The target was a TNT domain-containing protein from Apibacter, possibly just one domain of it. The site, a patch of strands and neighbouring loops, was bound in the model by an antibody Fv.

Target sequence: MIPPNGGFIRKYSTVLKLPSKIDRYGGRIENGIFKDTGKYFGIDGASFESRALQNSVKDGFYNKYEILKDLPVVEGKAIPWFGQEGMGGQFLTDQGVSDLIKNGYIKRIN

Starting Fv: VH: QVQLVQSGAEVKKPGSSVKVSCKASGGTFRLHQISWVRQAPGQGLEWMGGILPILGDANYAQKFQGRVTITADESTSTAYMELSSLRSEDTAVYYCARHGTGHNDFQFWGQGTLVTVSS VL: DIVMTQSPDSLAVSLGERATINCKSSQSLYDDEGQTNYLAWYQQKPGQPPKLLIYWASTRASGVPDRFSGSGSGTDFTLTISSLQAEDVAVYYCQQYYDEPVTFGQGTKVEIK

Predicted starting complex, target first:
């Protein structure tokens, strides 16, 4: 089941700026290359439970990213979902992780 | 600078439909909410609903649920509001408004579209 | 739905004098986590779309003259025009964006006495 309102309790259009850091659970290895087409990010270091993600995601890839240039996003708090507490800060981008890196908006810093 | 340009005035018969367009420029269309607000002659402002183009789902005021459809076309940066089963009390100026950056009030407004419903 | 009630419905003020418009909401517009009130004020002149004056109850929008100020929190809010100018003749609306449906006050017409 997909949460309503894009997964946000409330949402705002805003811009992430250097030196902001964001993180995400997601992505996979395809032919030896890390690839992530996901568009949802969390506040760097927030608890897993605050992100309102399926538990199966917790065992997958987790990466941190640094903002390199102004990145327009939708921001808000995650709706409690998948049996998780939610209420953590989250960001929605108009491009997936791999494209954001390619276009110079973010870099992976783990 | 954000600009919102709406389609022209319309005269409609009761029972018909109207579709008003709102073309946005000067910003990131996909990531900003657009709302529709109407104002009957001599009256106040009434929110009809809104859309965040990247999510695609519209939210509607209950009063208009079932009669209004709000959509967005990312390729043309244009939002649309269609109101069906028109009645004389639907005569109003219809505005589109884009929400602000960092705040959800209506910072940018289209010029308005007069829709007149008469027999 | 959150009901927004403005007072007075109309107001006549001499040039250079203070105009005060009140807005009450049927429930609190204050977000404890954001420490922010989700209330805005708009000015509308005949034949024009509304223009944003104040957001977050007290923050002036870009380009809005200093004579406009907003105050209040929770359920009680005030728009003040400290020295009324001729170009301030308009209808003023408060608006909540705490919950959907977004709702407006009924408007307050400000005129020159």
């Amino acid at each position: 089941m997909i949460p309503p309102n894009g997964g946000f309790i409330r949402k705002y259009s805003t811009v992430l700026k250097l030196p902001s850091k964001i993180d995400r659970y997601g992505g996979r290895i395809e032919n030896g290359i890390f690839k992530d087409t996901g568009k949802y990010f969390g506040i760097d270091g927030a608890s897993f439970e605050s992100r309102a993600l399926q538990n199966s995601v917790k065992d997958g890839f987790y990466n941190k990213y640094e903002i390199l240039k102004d990145l327009p996003v939708v921001e808000g708090k995650a709706i409690p979902w998948f049996g998780q507490e939610g209420m953590g800060g989250q960001f929605l981008t108009d491009q997936g992780v791999s494209d954001l890196i390619k276009n110079g908006y973010i870099k992976r810093i783990n | 600078q954000v600009q919102l340009v709406q389609s022209g005035a319309e005269v409609k018969k009761p029972g018909s439909s109207v579709k008003v367009s709102c073309k946005a420029s000067g910003g990131t269309f996909r990531l900003h909410q657009i709302s529709w607000v109407r104002q009957a002659p001599g009256q106040g402002l009434e929110w009809m609903g809104g859309i965040l183009p990247i999510l695609g789902d519209a939210n509607y005021a209950q009063k208009f649920q079932g009669r209004v459809t709000i959509t967005a076309d990312e390729s043309t940066s244009t939002a649309y509001m269609e109101l069906s089963s028109l009645r004389s009390e639907d005569t109003a100026v219809y505005y589109c408004a884009r929400h602000g950056t960092g705040h959800n009030d209506f910072q940018f407004w289209g010029q308005g579209t007069l829709v007149t419903v008469s027999s | 739905d959150i009901v927004m009630t403005q007072s007075p419905d109309s107001l006549a003020v001499s040039l250079g004098e203070r105009a005060t418009i009140n807005c009450k909401s049927s429930q609190s517009l204050y977000d404890d986590e954001g420490q922010t009130n989700y209330l805005a004020w708009y000015q509308q002149k005949p034949g024009q779309p509304p223009k944003l004056l104040i957001y977050w109850a007290s923050t002036r929008a870009s380009g809005v003259p200093d004579r406009f100020s907003g105050s209040g929190s929770g359920t009680d809010f005030t728009l003040t025009i400290s020295s009324l100018q001729a170009e301030d003749v308009a209808v003023y609306y408060c608006q909540q964006y705490y919950d959907e449906p977004v709702t407006f006050g009924q408007g307050t017409k400000v005129e020159i006495k």

Numbering is sequential along each chain, and residues without a VH or VL label are the target's. The site included the stretch from R10 to V15, along with P72 to V74, K77 and L92 to D94. All structures and outcomes were predicted computationally, not measured by experiment.

## Step 1: VH 33 and 100, VL 33

The replacements were Q to E at VH position 33, G to M at VH position 100 and E to Y at VL position 33. VH Q33 had hydrogen-bonded to the K11 backbone, VH G100 had grazed S13, and VL E33 had salt-bridged K77. The variant ranked far worse than the start. It could not be placed reliably, leaving the cause unresolved.

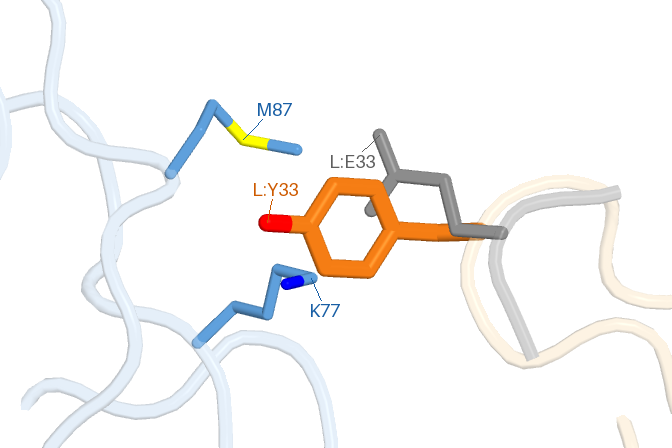
VL E33Y near K77 and M87, overlaid on the earlier pose, with the old side chain gray, the new one orange and target residues blue. In every panel, a dashed line is a polar contact in that particular model; the discussion ignores those that don't recur across predictions.

## Step 2: VH 28

VH T28, in light contact with P72 and D94, was changed from T to Y. Predicted binding was improved, making this the current lead. The ring rested on P72, probably covering more nonpolar surface than threonine could, and VH R30 settled against D94.

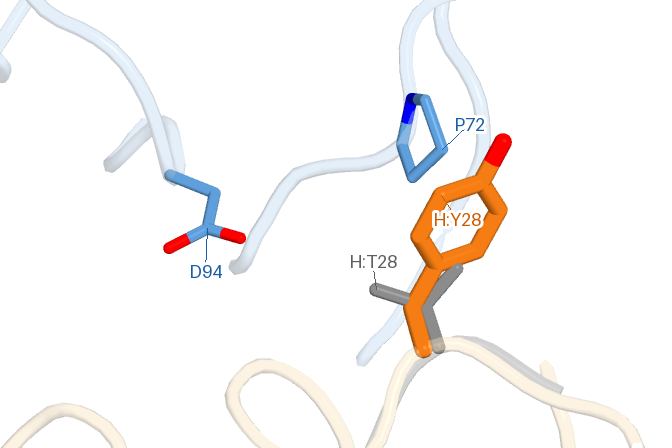
VH T28Y with P72 and D94.

## Step 3: VH 30, 52 and 102

VH received R to W at position 30, L to E at 52 and G to P at 102. R30 had salt-bridged D94, L52 had touched K11 and V74, and G102 had made a backbone hydrogen bond with S13. The calculation strongly disfavored the set. No dependable pose emerged; lost charge pairing, a buried acid or a constrained backbone could each have contributed.

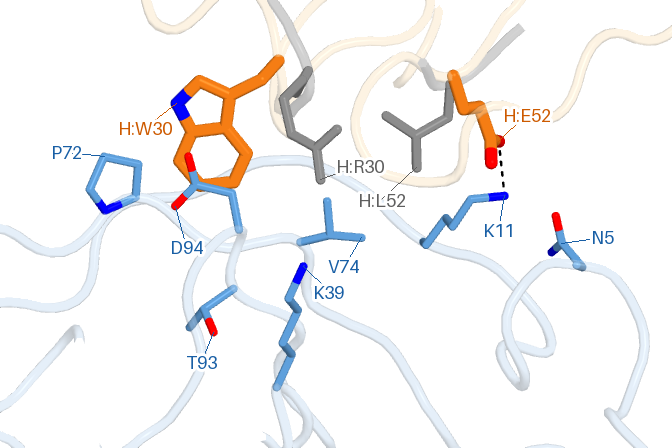
VH R30W and L52E with nearby K11, K39, V74 and D94.

## Step 4: VH 31, 52 and 100

This step combined L to K at VH position 31, L to I at 52 and G to F at 100. VH L31 had bonded to S13 through its backbone and lain against P72 and D94; VH L52 had contacted K11 and V74, and VH G100 had faintly touched S13. The result ranked much worse, with an uncertain pose. As in step 1, VH G100 had been enlarged, so crowding was possible but unproven.

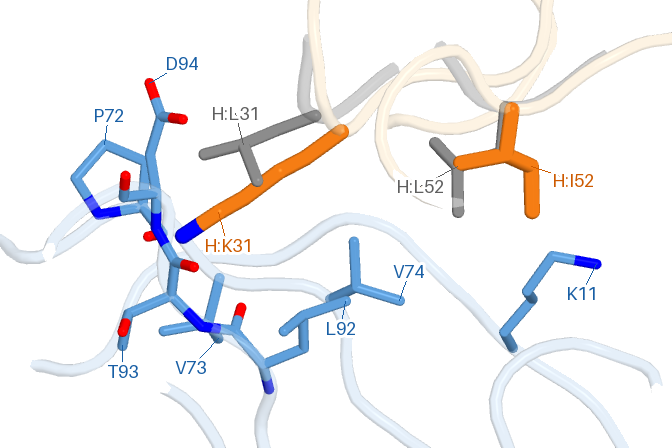
VH L31K and L52I overlaid on the earlier pose, near K11, P72, V74 and D94.

## Step 5: VH 28, 32 and 54

The VH replacements were Y to F at position 28, H to F at 32 and I to V at 54. The old residues had touched P72, S13 and L92 respectively, H32 with a hydrogen bond. The combination was predicted to improve binding and became the current lead.

VH F28 reached V15 as well as P72, VH F32 leaned on S13, and VH V54 met D94. VH L31 gained V73 and VL D31 paired with R10, while VH Q33 lost its bond to K11. A closer nonpolar fit may have outweighed the lost hydrogen bonds.

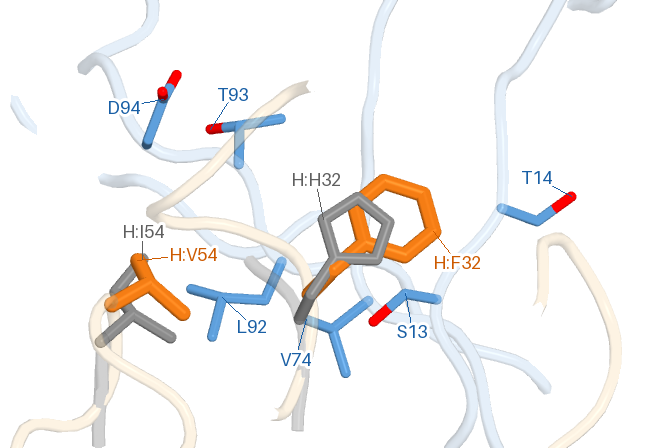
VH I54V and H32F with S13, T14, L92 and D94.

## Step 6: VL 98

VL Y98, which lay against R10 and bonded to it through the backbone, went from Y to P. This was expected to reduce affinity. The bond disappeared, proline only brushed R10, and VH L31 lost V73. Proline's rigid backbone, lacking an amide hydrogen, probably suited this contact poorly.

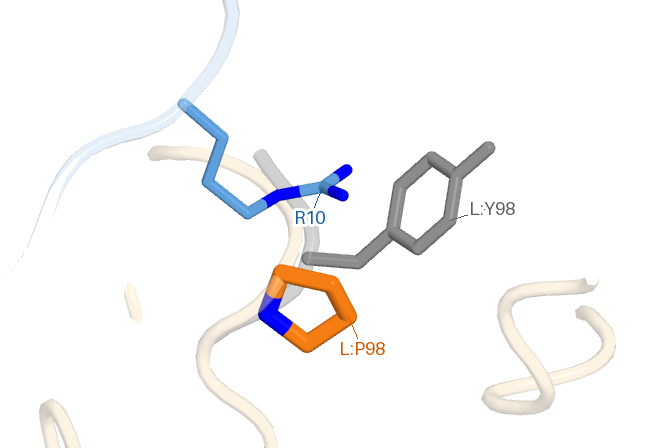
VL Y98P with R10.

## Step 7: VH 101, VL 31 and 98

T to R at VH position 101 came with D to L at VL position 31 and Y to F at VL position 98. The threonine had touched T14, and both VL residues had engaged R10. The variant ranked worse. VH R101 touched T14 and V15 but approached the positive K17, while VL L31 met R10 without a salt bridge. Either electrostatic change could have been responsible. VL F98 kept the backbone bond.

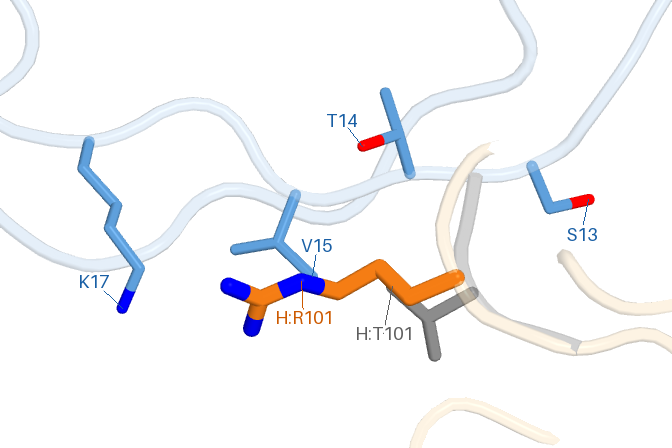
VH T101R with S13, T14, V15 and K17.

## Step 8: VH 28

F to P at VH position 28 replaced the ring covering V15 and P72. Predicted binding was sharply reduced. Proline made no lasting contact and the pose changed, suggesting that the ring, or the loop shape it allowed, helped position the antibody.

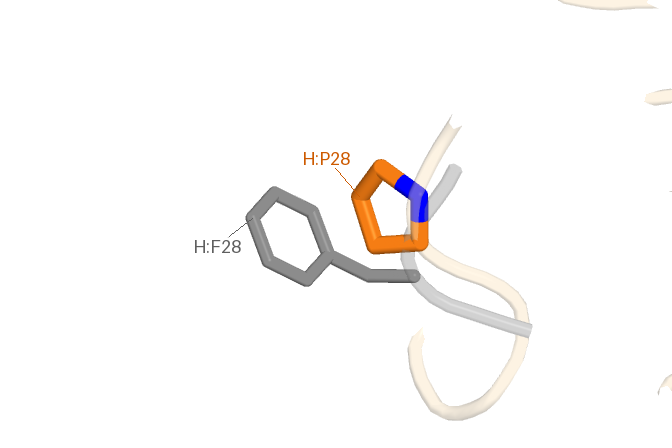
VH F28P, with the old binder overlaid on the new pose and no target residue close enough to draw.

## Step 9: VH 32

VH F32, resting on S13, was reverted from F to H. The calculation disfavored the reversal. Histidine scarcely reached S13. VH Q33 regained its K11 bond, but VH L31 traded V73 for V74 and VH V54 left D94. This isolated a benefit of phenylalanine, probably a better fit against the strand.

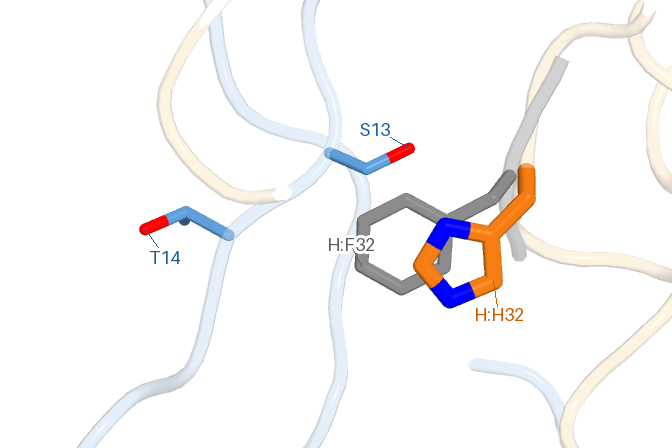
VH F32H with S13 and T14.

## Step 10: VH 30 and 54, VL 97

The replacements were R to K at VH position 30, V to I at VH position 54 and Y to D at VL position 97. Both VH residues had touched D94, R30 through a salt bridge, and VL Y97 had skimmed R10. Predicted binding was essentially unchanged, so the current lead stayed.

VL D97 gained a backbone bond to R10 and VH I54 added L92. However, VH L55 lost L92, and VH K30 lay near K39 without bridging to D94. Gains and losses may have cancelled.

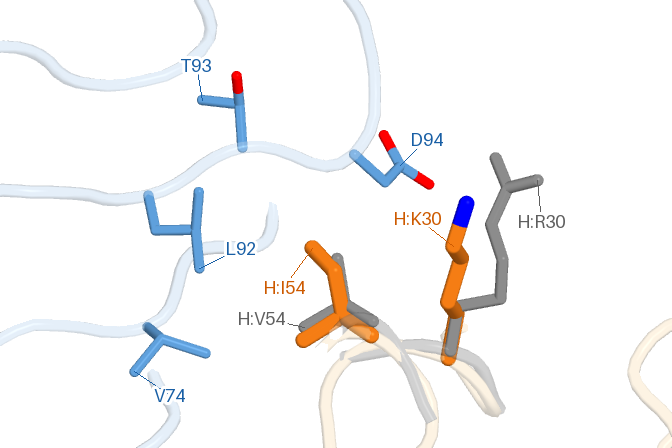
VH V54I and R30K with V74, L92, T93 and D94.

## Step 11: VH 54

VH V54, beside D94, was lengthened from V to M. This was predicted to impair binding. Methionine spanned L92, T93 and D94, but VH R30 stopped resting on D94 and VL E33 lost its K77 salt bridge. The extra length may have nudged the antibody out of place.

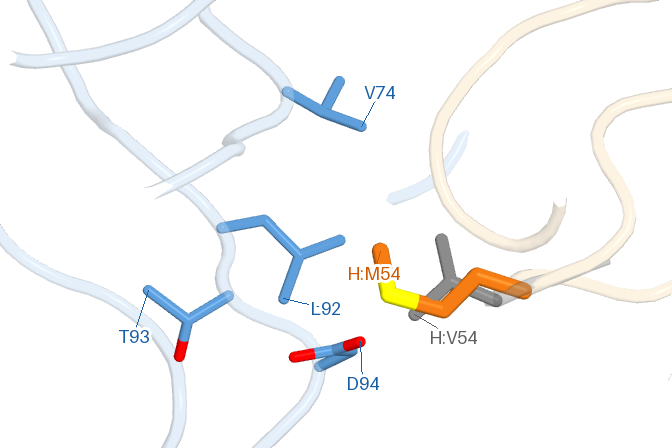
VH V54M with V74, L92, T93 and D94.

## Step 12: VL 98

Y to F at VL position 98, next to R10, was now tested alone. It ranked about the same and was not kept. The backbone bond survived although the packing against R10 did not. The hydroxyl thus seemed dispensable, pointing to the other replacements for the loss in step 7.

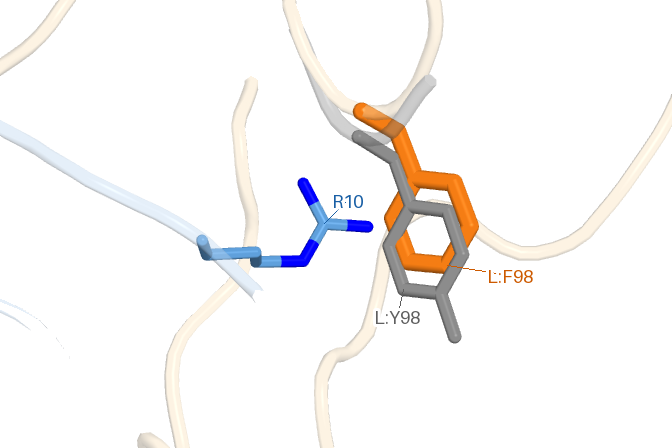
VL Y98F with R10.

## Step 13: VH 28 and 30, VL 97

F to Y at VH position 28 joined R to K at VH position 30 and Y to D at VL position 97. The old residues had covered V15 and P72, salt-bridged D94 and grazed R10, respectively. The set was expected to enhance affinity and became the current lead.

VH Y28 kept both partners, VH K30 touched D94 without a salt bridge, and VL D97 bonded to R10 through its backbone. The difference from step 10 lay in VH Y28 and V54, but no single replacement could be credited.

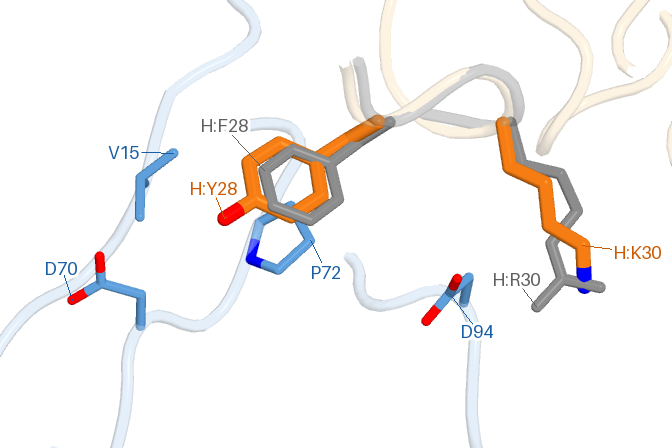
VH F28Y and R30K with V15, D70, P72 and D94.

## Step 14: VH 28, VL 33 and 37

This step made Y to P at VH position 28, E to K at VL position 33 and N to K at VL position 37. VH Y28 had covered V15 and P72, VL E33 had engaged K77 and M87, and VL N37 had no stable partner. Predicted binding was reduced.

None of the new residues held a contact. VL D32 took over pairing with K77, but the VL D31 salt bridge to R10 and VL Y38 hydrogen bond to Y12 were lost. Removing the ring and reversing the charge were both plausible causes.

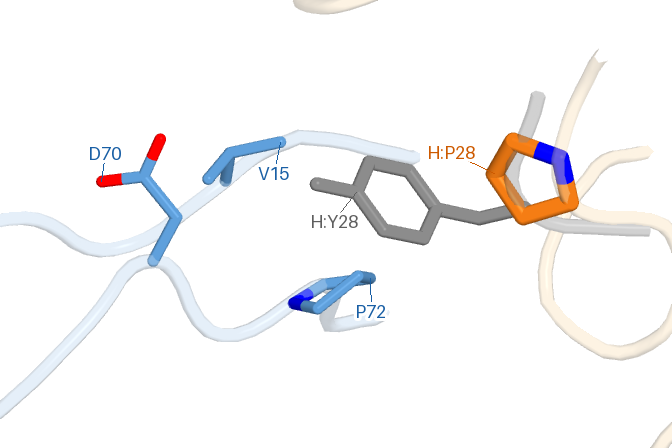
VH Y28P with V15, D70 and P72.

## Step 15: VH 28 and 107, VL 33

Y to T at VH position 28 and Q to E at VH position 107 accompanied E to K at VL position 33. Before, VH Y28 had touched V15 and P72, VH Q107 nothing consistently, and VL E33 both K77 and M87. The variant ranked far worse.

VH T28 kept only P72, VL K33 kept only M87, and VH E107 found no partner. VH V54 left D94, VL D31 lost R10, and VL Y38 stopped resting on Y12. Less nonpolar cover and lost charge pairing probably both contributed.

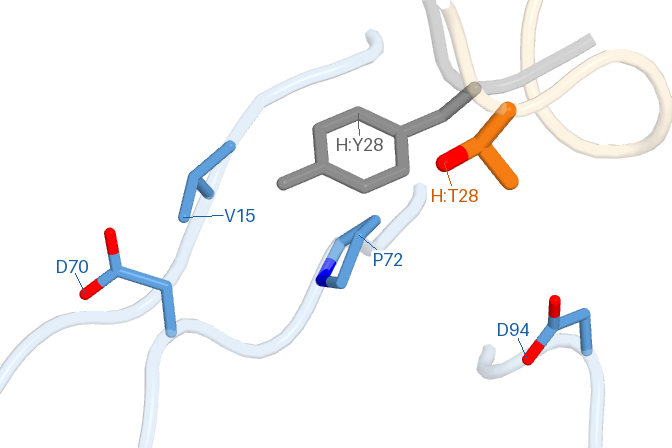
VH Y28T with V15, D70, P72 and D94.

## Step 16: VL 99

VL D99, which had no regular target contact, went from D to E. Predicted binding was about the same, and the current lead stayed. Glutamate kept the charge and likewise found no partner.

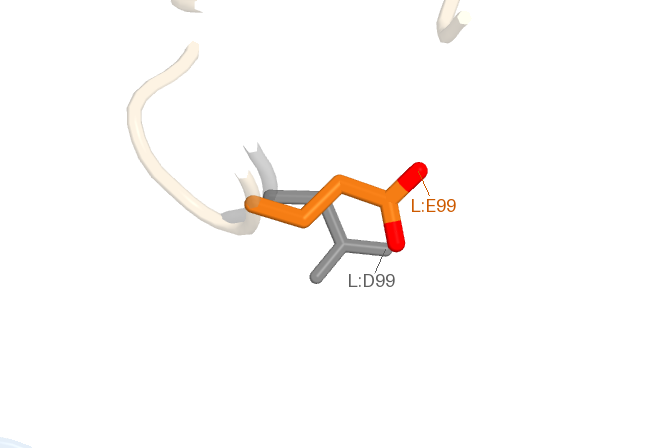
VL D99E, with no target residue close enough to draw.

## What the predictions favored

The best design came from step 13 and ranked far better than the start, with a confidently modelled interface. It carried VH Y28, K30, F32 and V54, plus VL D97.

Final Fv: VH: QVQLVQSGAEVKKPGSSVKVSCKASGGYFKLFQISWVRQAPGQGLEWMGGILPVLGDANYAQKFQGRVTITADESTSTAYMELSSLRSEDTAVYYCARHGTGHNDFQFWGQGTLVTVSS VL: DIVMTQSPDSLAVSLGERATINCKSSQSLYDDEGQTNYLAWYQQKPGQPPKLLIYWASTRASGVPDRFSGSGSGTDFTLTISSLQAEDVAVYYCQQDYDEPVTFGQGTKVEIK

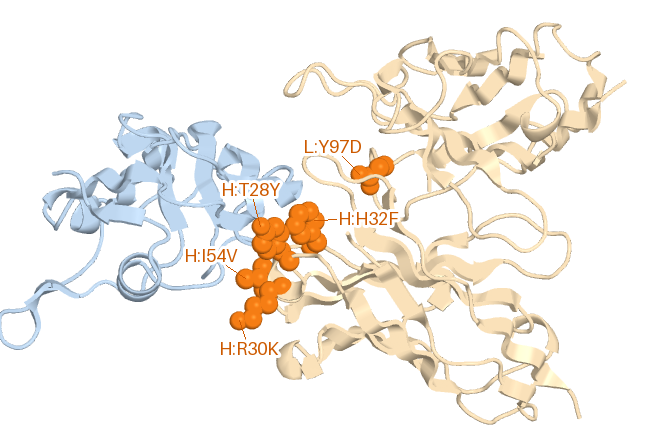
The final complex, with the target pale blue, the binder pale orange and side chains differing from the start as orange spheres.

The predictions favored an aromatic ring at VH 28 over V15 and P72, phenylalanine at VH 32 against S13, and valine over methionine at VH 54 beside D94. The better designs kept acidic VL D31 and E33 opposite R10 and K77, and VL Y38 against Y12. They also kept leucines at VH 31, 52 and 55 along the site, and backbone bonds from VH L31 and G102 to S13 and from VL 98 to R10, where tyrosine or phenylalanine served.

The clearest things to avoid were proline at VH 28 or VL 98 and methionine at VH 54. Bulk at VH 100, arginine at VH 101 and loss of the acids at VL 31 or 33 were also suspect, though tested only in combinations.